Interviewer: The target is the RQC P-site tRNA stabilizing factor of Listeria monocytogenes.

Target sequence: MATTMRLDKYLKVSRLIKRRTVAKEVAEKGRIAVNGVTAKPGTNVKSGDELVIRFGPKIVTAKIERLEENAKKEQATEMYTIIKEERTDESR

Starting nanobody, numbered sequentially: QLQLVESGGGLVQAGGSLRLSCTASGSTAPMGWFRQGPGKEREFVAVIYWSSGRTYYVDSVKGRFTISRDNAKNTLYLQMNSLKSEDTAVYYCAAGTYDFPLSYYWGKGTRVTVSS

Backbone model:
């Protein structure tokens, strides 16, 4: 089905992690889970999936709402809903 | 420096209604509501995207809550109908920005208590 996208592409297009090198690094370090399973940059994602992203002192949970190949800035924010934000209080 | 001020919380009987308001001091992107019940983590309730008008809700409130925005007043609303005791929580207004999507601005919260 044509309704999936690579995780690394999704993060870039949705602008959840605006810099591609950062998005790839975060995913390669195992800091992103898709539906509770640690993901890789090439992991396919779809509408309804939950992403858990560890990014610095934050853990952000986002629900994938829509997949758009070439979203403008405003459309990009509509690709996901941030459903949880936590802070770890730990420095790295 | 965006400031968000919530109001409209209070005590209401189960089956009742409340409308929450959140006034923003500046321009915002998506705006939404979260809540934190006693002994629970803060959870997503609803969001509205201004450019499309699209809305999303947590399943537990679909059909009962309606999020809306009055652009002229820079005010976000949450109309809560058919309230249940499990809706008891501090409700927080949240706003995102296009530049820092992994960080929300948060209001101080408004308390809603639903008595059975």
């Amino acid at each position: 089905m044509a309704t999936t996208m690579r995780l690394d592409k999704y993060l870039k297009v949705s602008r959840l992690i605006k810099r591609r090198t950062v998005a790839k690094e975060v995913a390669e370090k195992g800091r992103i889970a898709v539906n509770g399973v640690t993901a890789k940059p090439g992991t396919n994602v779809k509408s309804g999936d939950e992403l858990v992203i560890r990014f610095g002192p934050k853990i952000v949970t986002a629900k994938i709402e829509r997949l758009e190949e070439n979203a403008k800035k405003e459309q990009a924010t509509e690709m996901y809903t941030i459903i949880k934000e936590e802070r770890t209080d730990e420095s790295r | 420096q965006l400031q968000l001020v919530e109001s409209g919380g209070g005590l209401v009987q189960a089956g009742g209604s409340l409308r929450l308001s959140c006034t923003a001091s500046g321009s915002t992107a998506p705006m939404g509501w979260f809540r934190q019940g006693p002994g629970k983590e803060r959870e997503f309730v609803a969001v509205i995207y201004w450019s499309s008008g699209r809305t999303y809700y947590v399943d537990s409130v679909k059909g009962r809550f309606t999020i809306s925005r009055d652009n002229a007043k820079n005010t976000l609303y949450l109309q809560m109908n058919s309230l249940k005791s499990e809706d008891t929580a501090v409700y927080y207004c949240a706003a995102g920005t296009y530049d820092f999507p992994l960080s929300y601005y948060w209001g101080k919260g408004t308390r809603v208590t639903v008595s059975s």

Designer: All structures and binding outcomes here are computed predictions, not measurements.

Interviewer: The first candidate has binder mutations G96R and L102P. G96 has no steady contact, while L102 touches target L16, F55 and V60. Does the pair gain affinity?

Designer: Yes, predicted affinity improves, making this the baseline. R96 hydrogen-bonds to target Y80, and both new residues reach target I82. Binder F100, P101 and P102 gather around target F55. Proline may stiffen the loop, but neither mutation is tested alone.

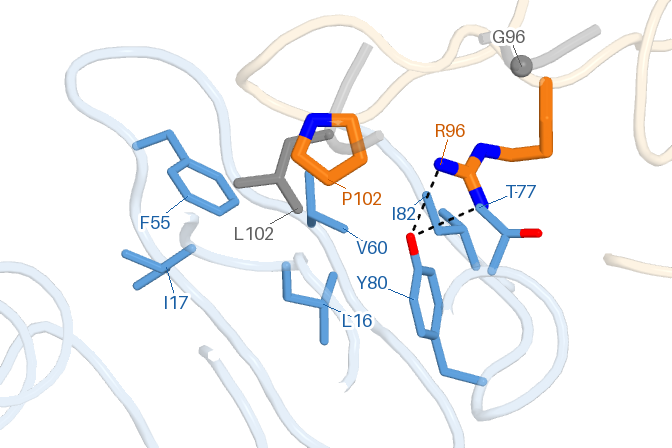
G96R and L102P near target F55, Y80 and I82, with old side chains gray, new ones orange and target residues blue. Only one of the repeated predictions is pictured each time, with dashes for its possible hydrogen bonds; the description keeps to bonds found in a majority of the models.

Interviewer: Binder Y98 rests against target T77, and F100 against target I17 and F55. How would you characterise Y98L with F100I?

Designer: Neutral: modelled binding is about the same, and the baseline stays. L98 only grazes T77, while I100 meets target R15, I17 and K18. Neither aromatic ring appears essential.

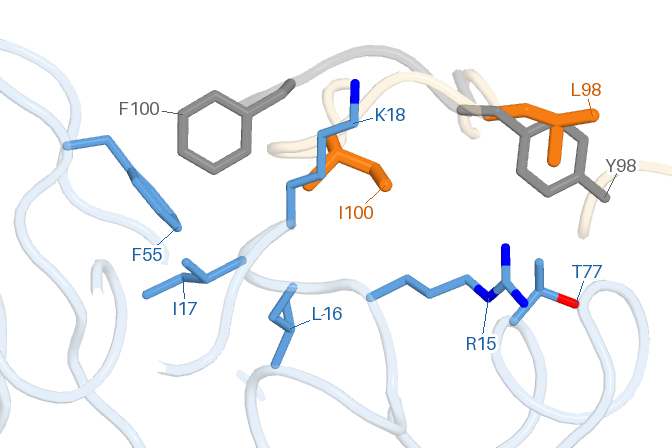
Y98L and F100I with target I17, K18, F55 and T77.

Interviewer: Is R96G with F100N an upgrade? Binder R96 contacts target Y80 and I82, and F100 contacts target I17 and F55.

Designer: No, it's a predicted downgrade. G96 makes no lasting contact, and N100 lies against target K18. Since position 100 tolerates isoleucine, losing the arginine is the likelier cause.

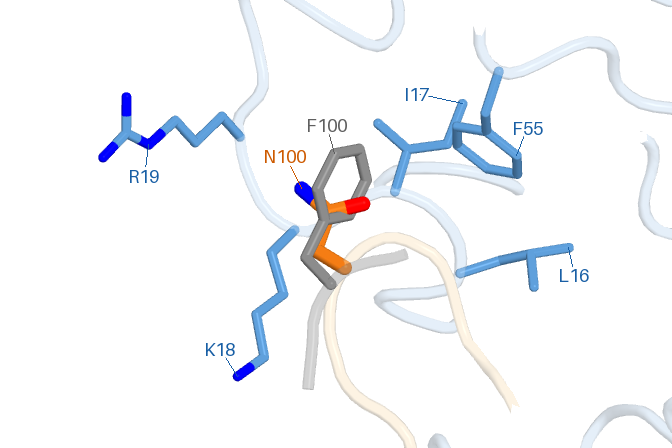
F100N with target I17, K18 and F55.

Interviewer: Binder Y49 touches target E78 and hydrogen-bonds to T81 and the Y80 backbone. P102 touches target F55 and I82. True or false: Y49T with P102L binds about as well as the baseline?

Designer: False; it is predicted to bind far worse, with no reliable placement on the target. There are no new contacts to interpret, though threonine may be too short to replace tyrosine's hydrogen bonds.

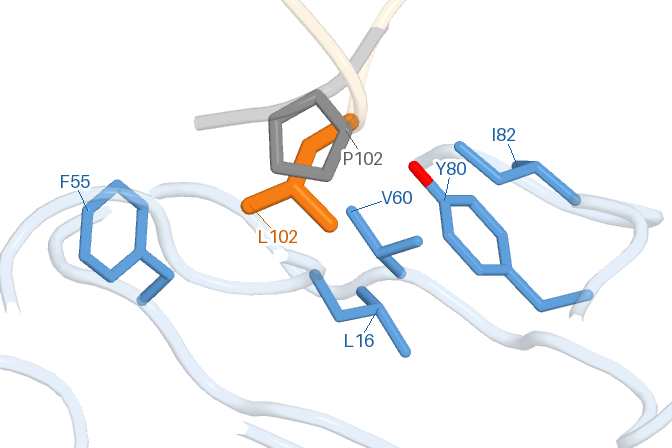
P102L with target L16, F55 and I82.

Interviewer: Binder R54 sits against the similarly charged target R66, and P102 against target F55 and I82. Is binding lower or higher after R54W and P102Y?

Designer: Lower, in the prediction. W54 meets target E65, while Y102 keeps F55 but misses I82. Any relief from charge repulsion may be outweighed by a poorer fit of the bulky rings.

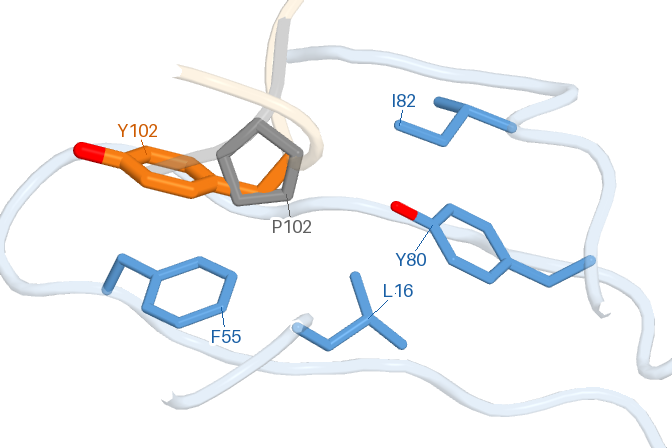
P102Y with target F55, Y80 and I82.

Interviewer: Do F100G and P101N cost us anything? Both old residues touch target F55, and F100 also reaches target I17.

Designer: No cost; computed binding holds, and the baseline is unchanged. G100 just brushes target R15 and Y80, and N101 target K58. Binder P102 also loses its packing, so the contacts don't readily explain this tolerance.

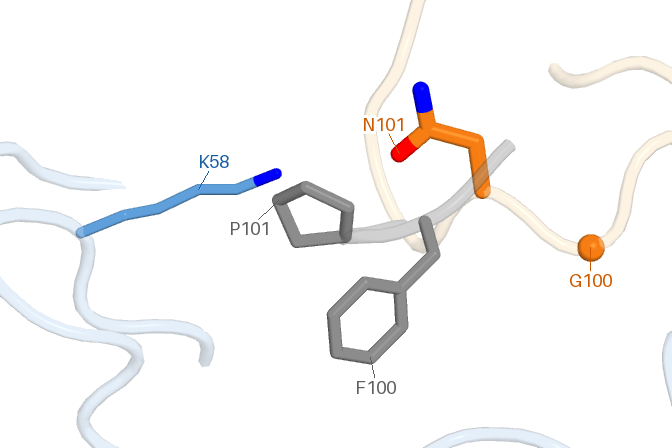
F100G and P101N near target K58, with the old binder laid onto the new pose.

Interviewer: Binder W50 grazes target E78. Y104 lies against target I82 and E85, with a backbone-mediated hydrogen bond to each. Do W50N and Y104K increase affinity?

Designer: No, predicted affinity drops sharply, and no convincing bound arrangement emerges. Lysine probably cannot replace tyrosine's fit along that target strand, though W50N may contribute.

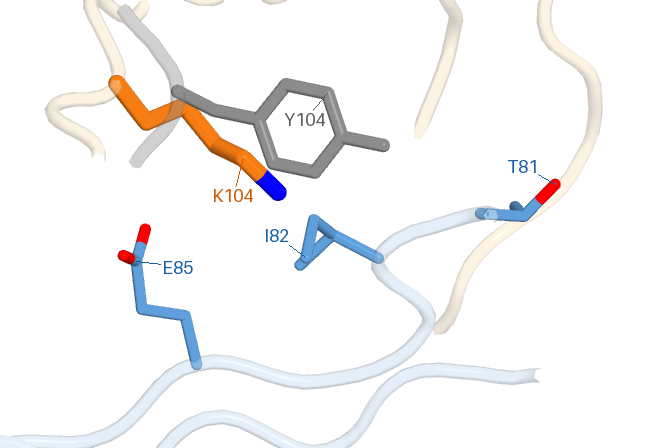
Y104K with target T81, I82 and E85.

Interviewer: Binder S51 hydrogen-bonds to target E78, while R96 engages target Y80 and I82. What is the effect of S51N with R96W?

Designer: Strongly unfavourable: modelled binding suffers, and the binder's position becomes uncertain. A rigid tryptophan may fail to mimic arginine's flexible reach, but the two effects can't be separated.

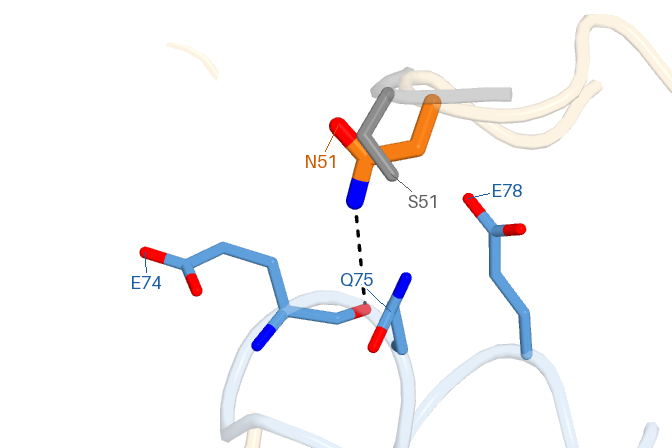
S51N with target E74, Q75 and E78.

Interviewer: Is Y49R with F100G a step up? Y49 contacts target E78, Y80 and T81, and F100 covers target I17 and F55.

Designer: No, a predicted step down. R49 keeps those partners and adds a salt bridge to target E65, while G100 has no steady contact. Binder S52, R54 and Y56 each lose an interaction. As an earlier candidate tolerates F100G, I suspect arginine unsettles its neighbours.

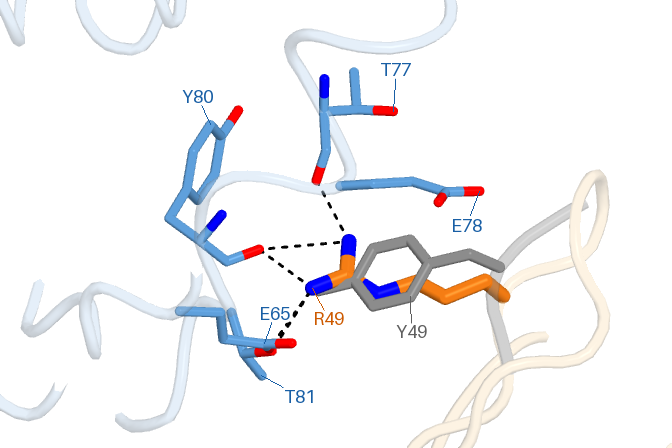
Y49R with target E65, E78, Y80 and T81.

Interviewer: Binder R96 and P102 share target I82 and touch target Y80 and F55, respectively. Suppose I claim that R96L with P102L matches the baseline. True or false?

Designer: False; expected binding is far weaker, without a trustworthy bound structure. Leucine's side chain cannot hydrogen-bond to Y80, and removing proline may loosen the loop.

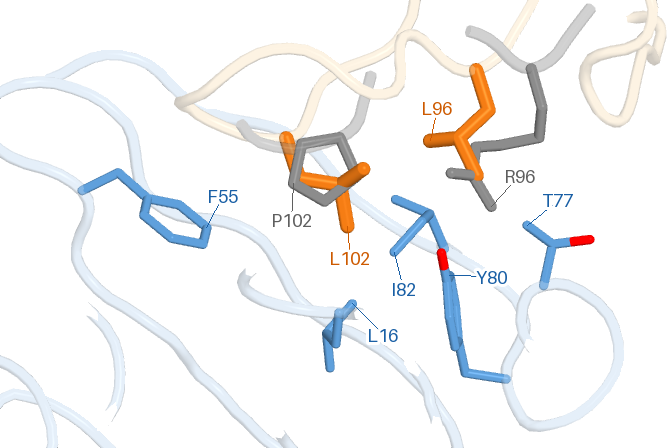
R96L and P102L with target F55, Y80 and I82.

Interviewer: Binder Y56 leans on target E65, and R96 on target Y80 and I82. Does binding rise or fall with Y56K and R96I?

Designer: It falls steeply in the prediction. K56 forms a salt bridge with E65, but I96 loses Y80 and scarcely reaches I82. The new charge pair apparently cannot compensate for losing the arginine, the tyrosine ring or both.

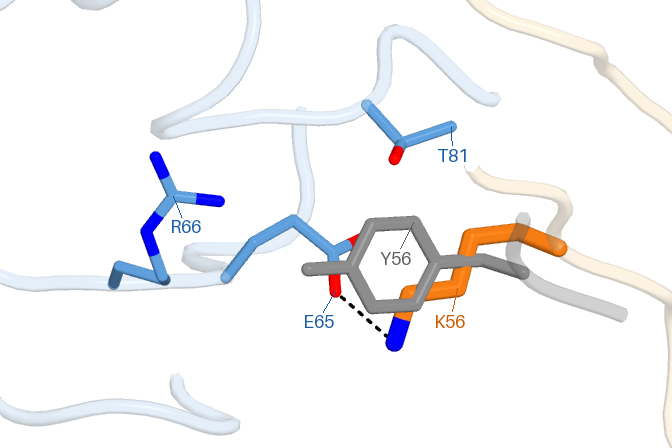
Y56K with target E65, R66 and T81.

Interviewer: Is there a price for Y49S with F100K? Y49 engages target E78, Y80 and T81, while F100 meets target I17 and F55.

Designer: Yes, much of the predicted binding is lost. S49 bonds only to E78, and K100 finds no stable partner. Binder F34, E41 and F44 lose contacts with target I83, K84 and T81, respectively. A short residue at 49 may leave the binder poorly seated on that strand.

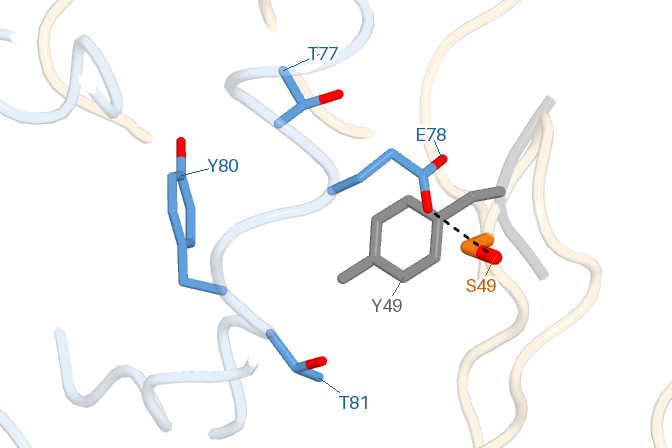
Y49S with target E78, Y80 and T81.

Interviewer: Binder T28 has no steady contact, and Y49 again touches target E78, Y80 and T81. Is T28A with Y49H a gain in affinity?

Designer: Yes, computed affinity improves, and this becomes the baseline. H49 hydrogen-bonds to target E65 and T81 and still rests on E78, which gains hydrogen bonds from binder W50 and R54 while losing one from S51. A28 makes no steady contact, so histidine's compact polar ring is the likelier contributor, though it isn't tested alone.

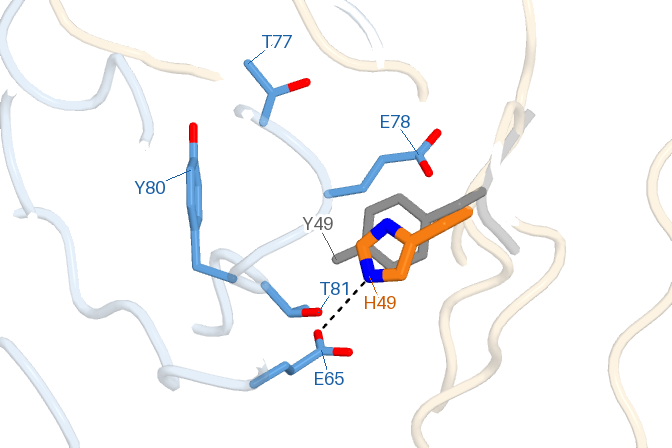
Y49H with target E65, E78 and T81.

Interviewer: Binder A29 has no regular partner, and the W50 backbone hydrogen-bonds to target E78. How do A29T and W50I affect binding?

Designer: Slightly favourably: predicted binding edges up, and both join the baseline. I50 keeps the backbone bond, and T29 gains no steady contact, leaving the small improvement unexplained.

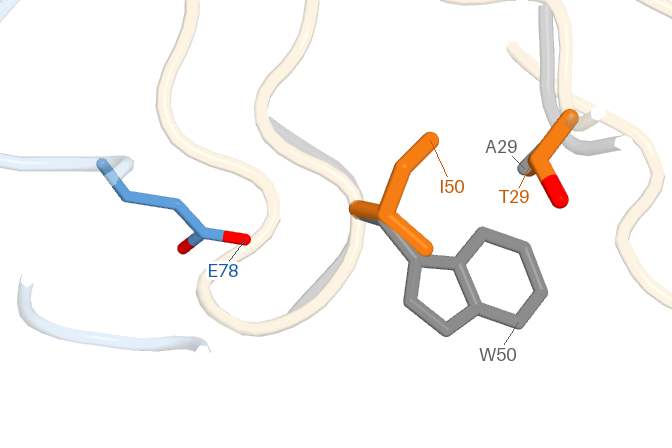
A29T and W50I with target E78.

Interviewer: Which design is best overall?

Designer: That one, carrying T28A, A29T, Y49H, W50I, G96R and L102P. It is predicted to bind far better than the starting nanobody, with a confidently modelled interface.

Final sequence: QLQLVESGGGLVQAGGSLRLSCTASGSATPMGWFRQGPGKEREFVAVIHISSGRTYYVDSVKGRFTISRDNAKNTLYLQMNSLKSEDTAVYYCAARTYDFPPSYYWGKGTRVTVSS

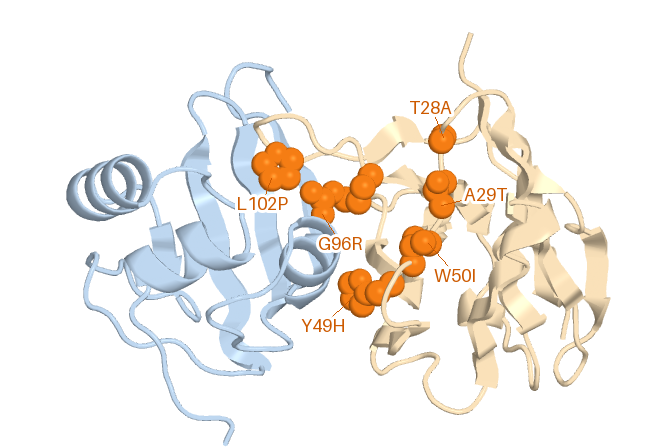
The final complex, with the target pale blue, the binder pale orange and side chains that differ from the start as orange spheres.

Interviewer: What does this target want from a binder?

Designer: The predictions favour a grip along target Y80 to E85. That means a long hydrogen-bonding arginine at binder position 96, a compact proline at 102 and a tyrosine at 104, all meeting target I82. Binder F34 and F44 add aromatic packing on target I83, and binder E41 pairs with target K84.

They also favour a polar ring at binder position 49, preferably histidine, linking target E65 and T81, while the backbone of binder residues 50 to 52 holds target E78. Binder positions 98, 100 and 101 look more forgiving.

Because the mutations come in pairs, individual roles remain inferences. Still, the predictions argue against replacing R96 or Y104, shrinking position 49 to serine or threonine, enlarging P102, or trading a tyrosine for a salt bridge to target E65.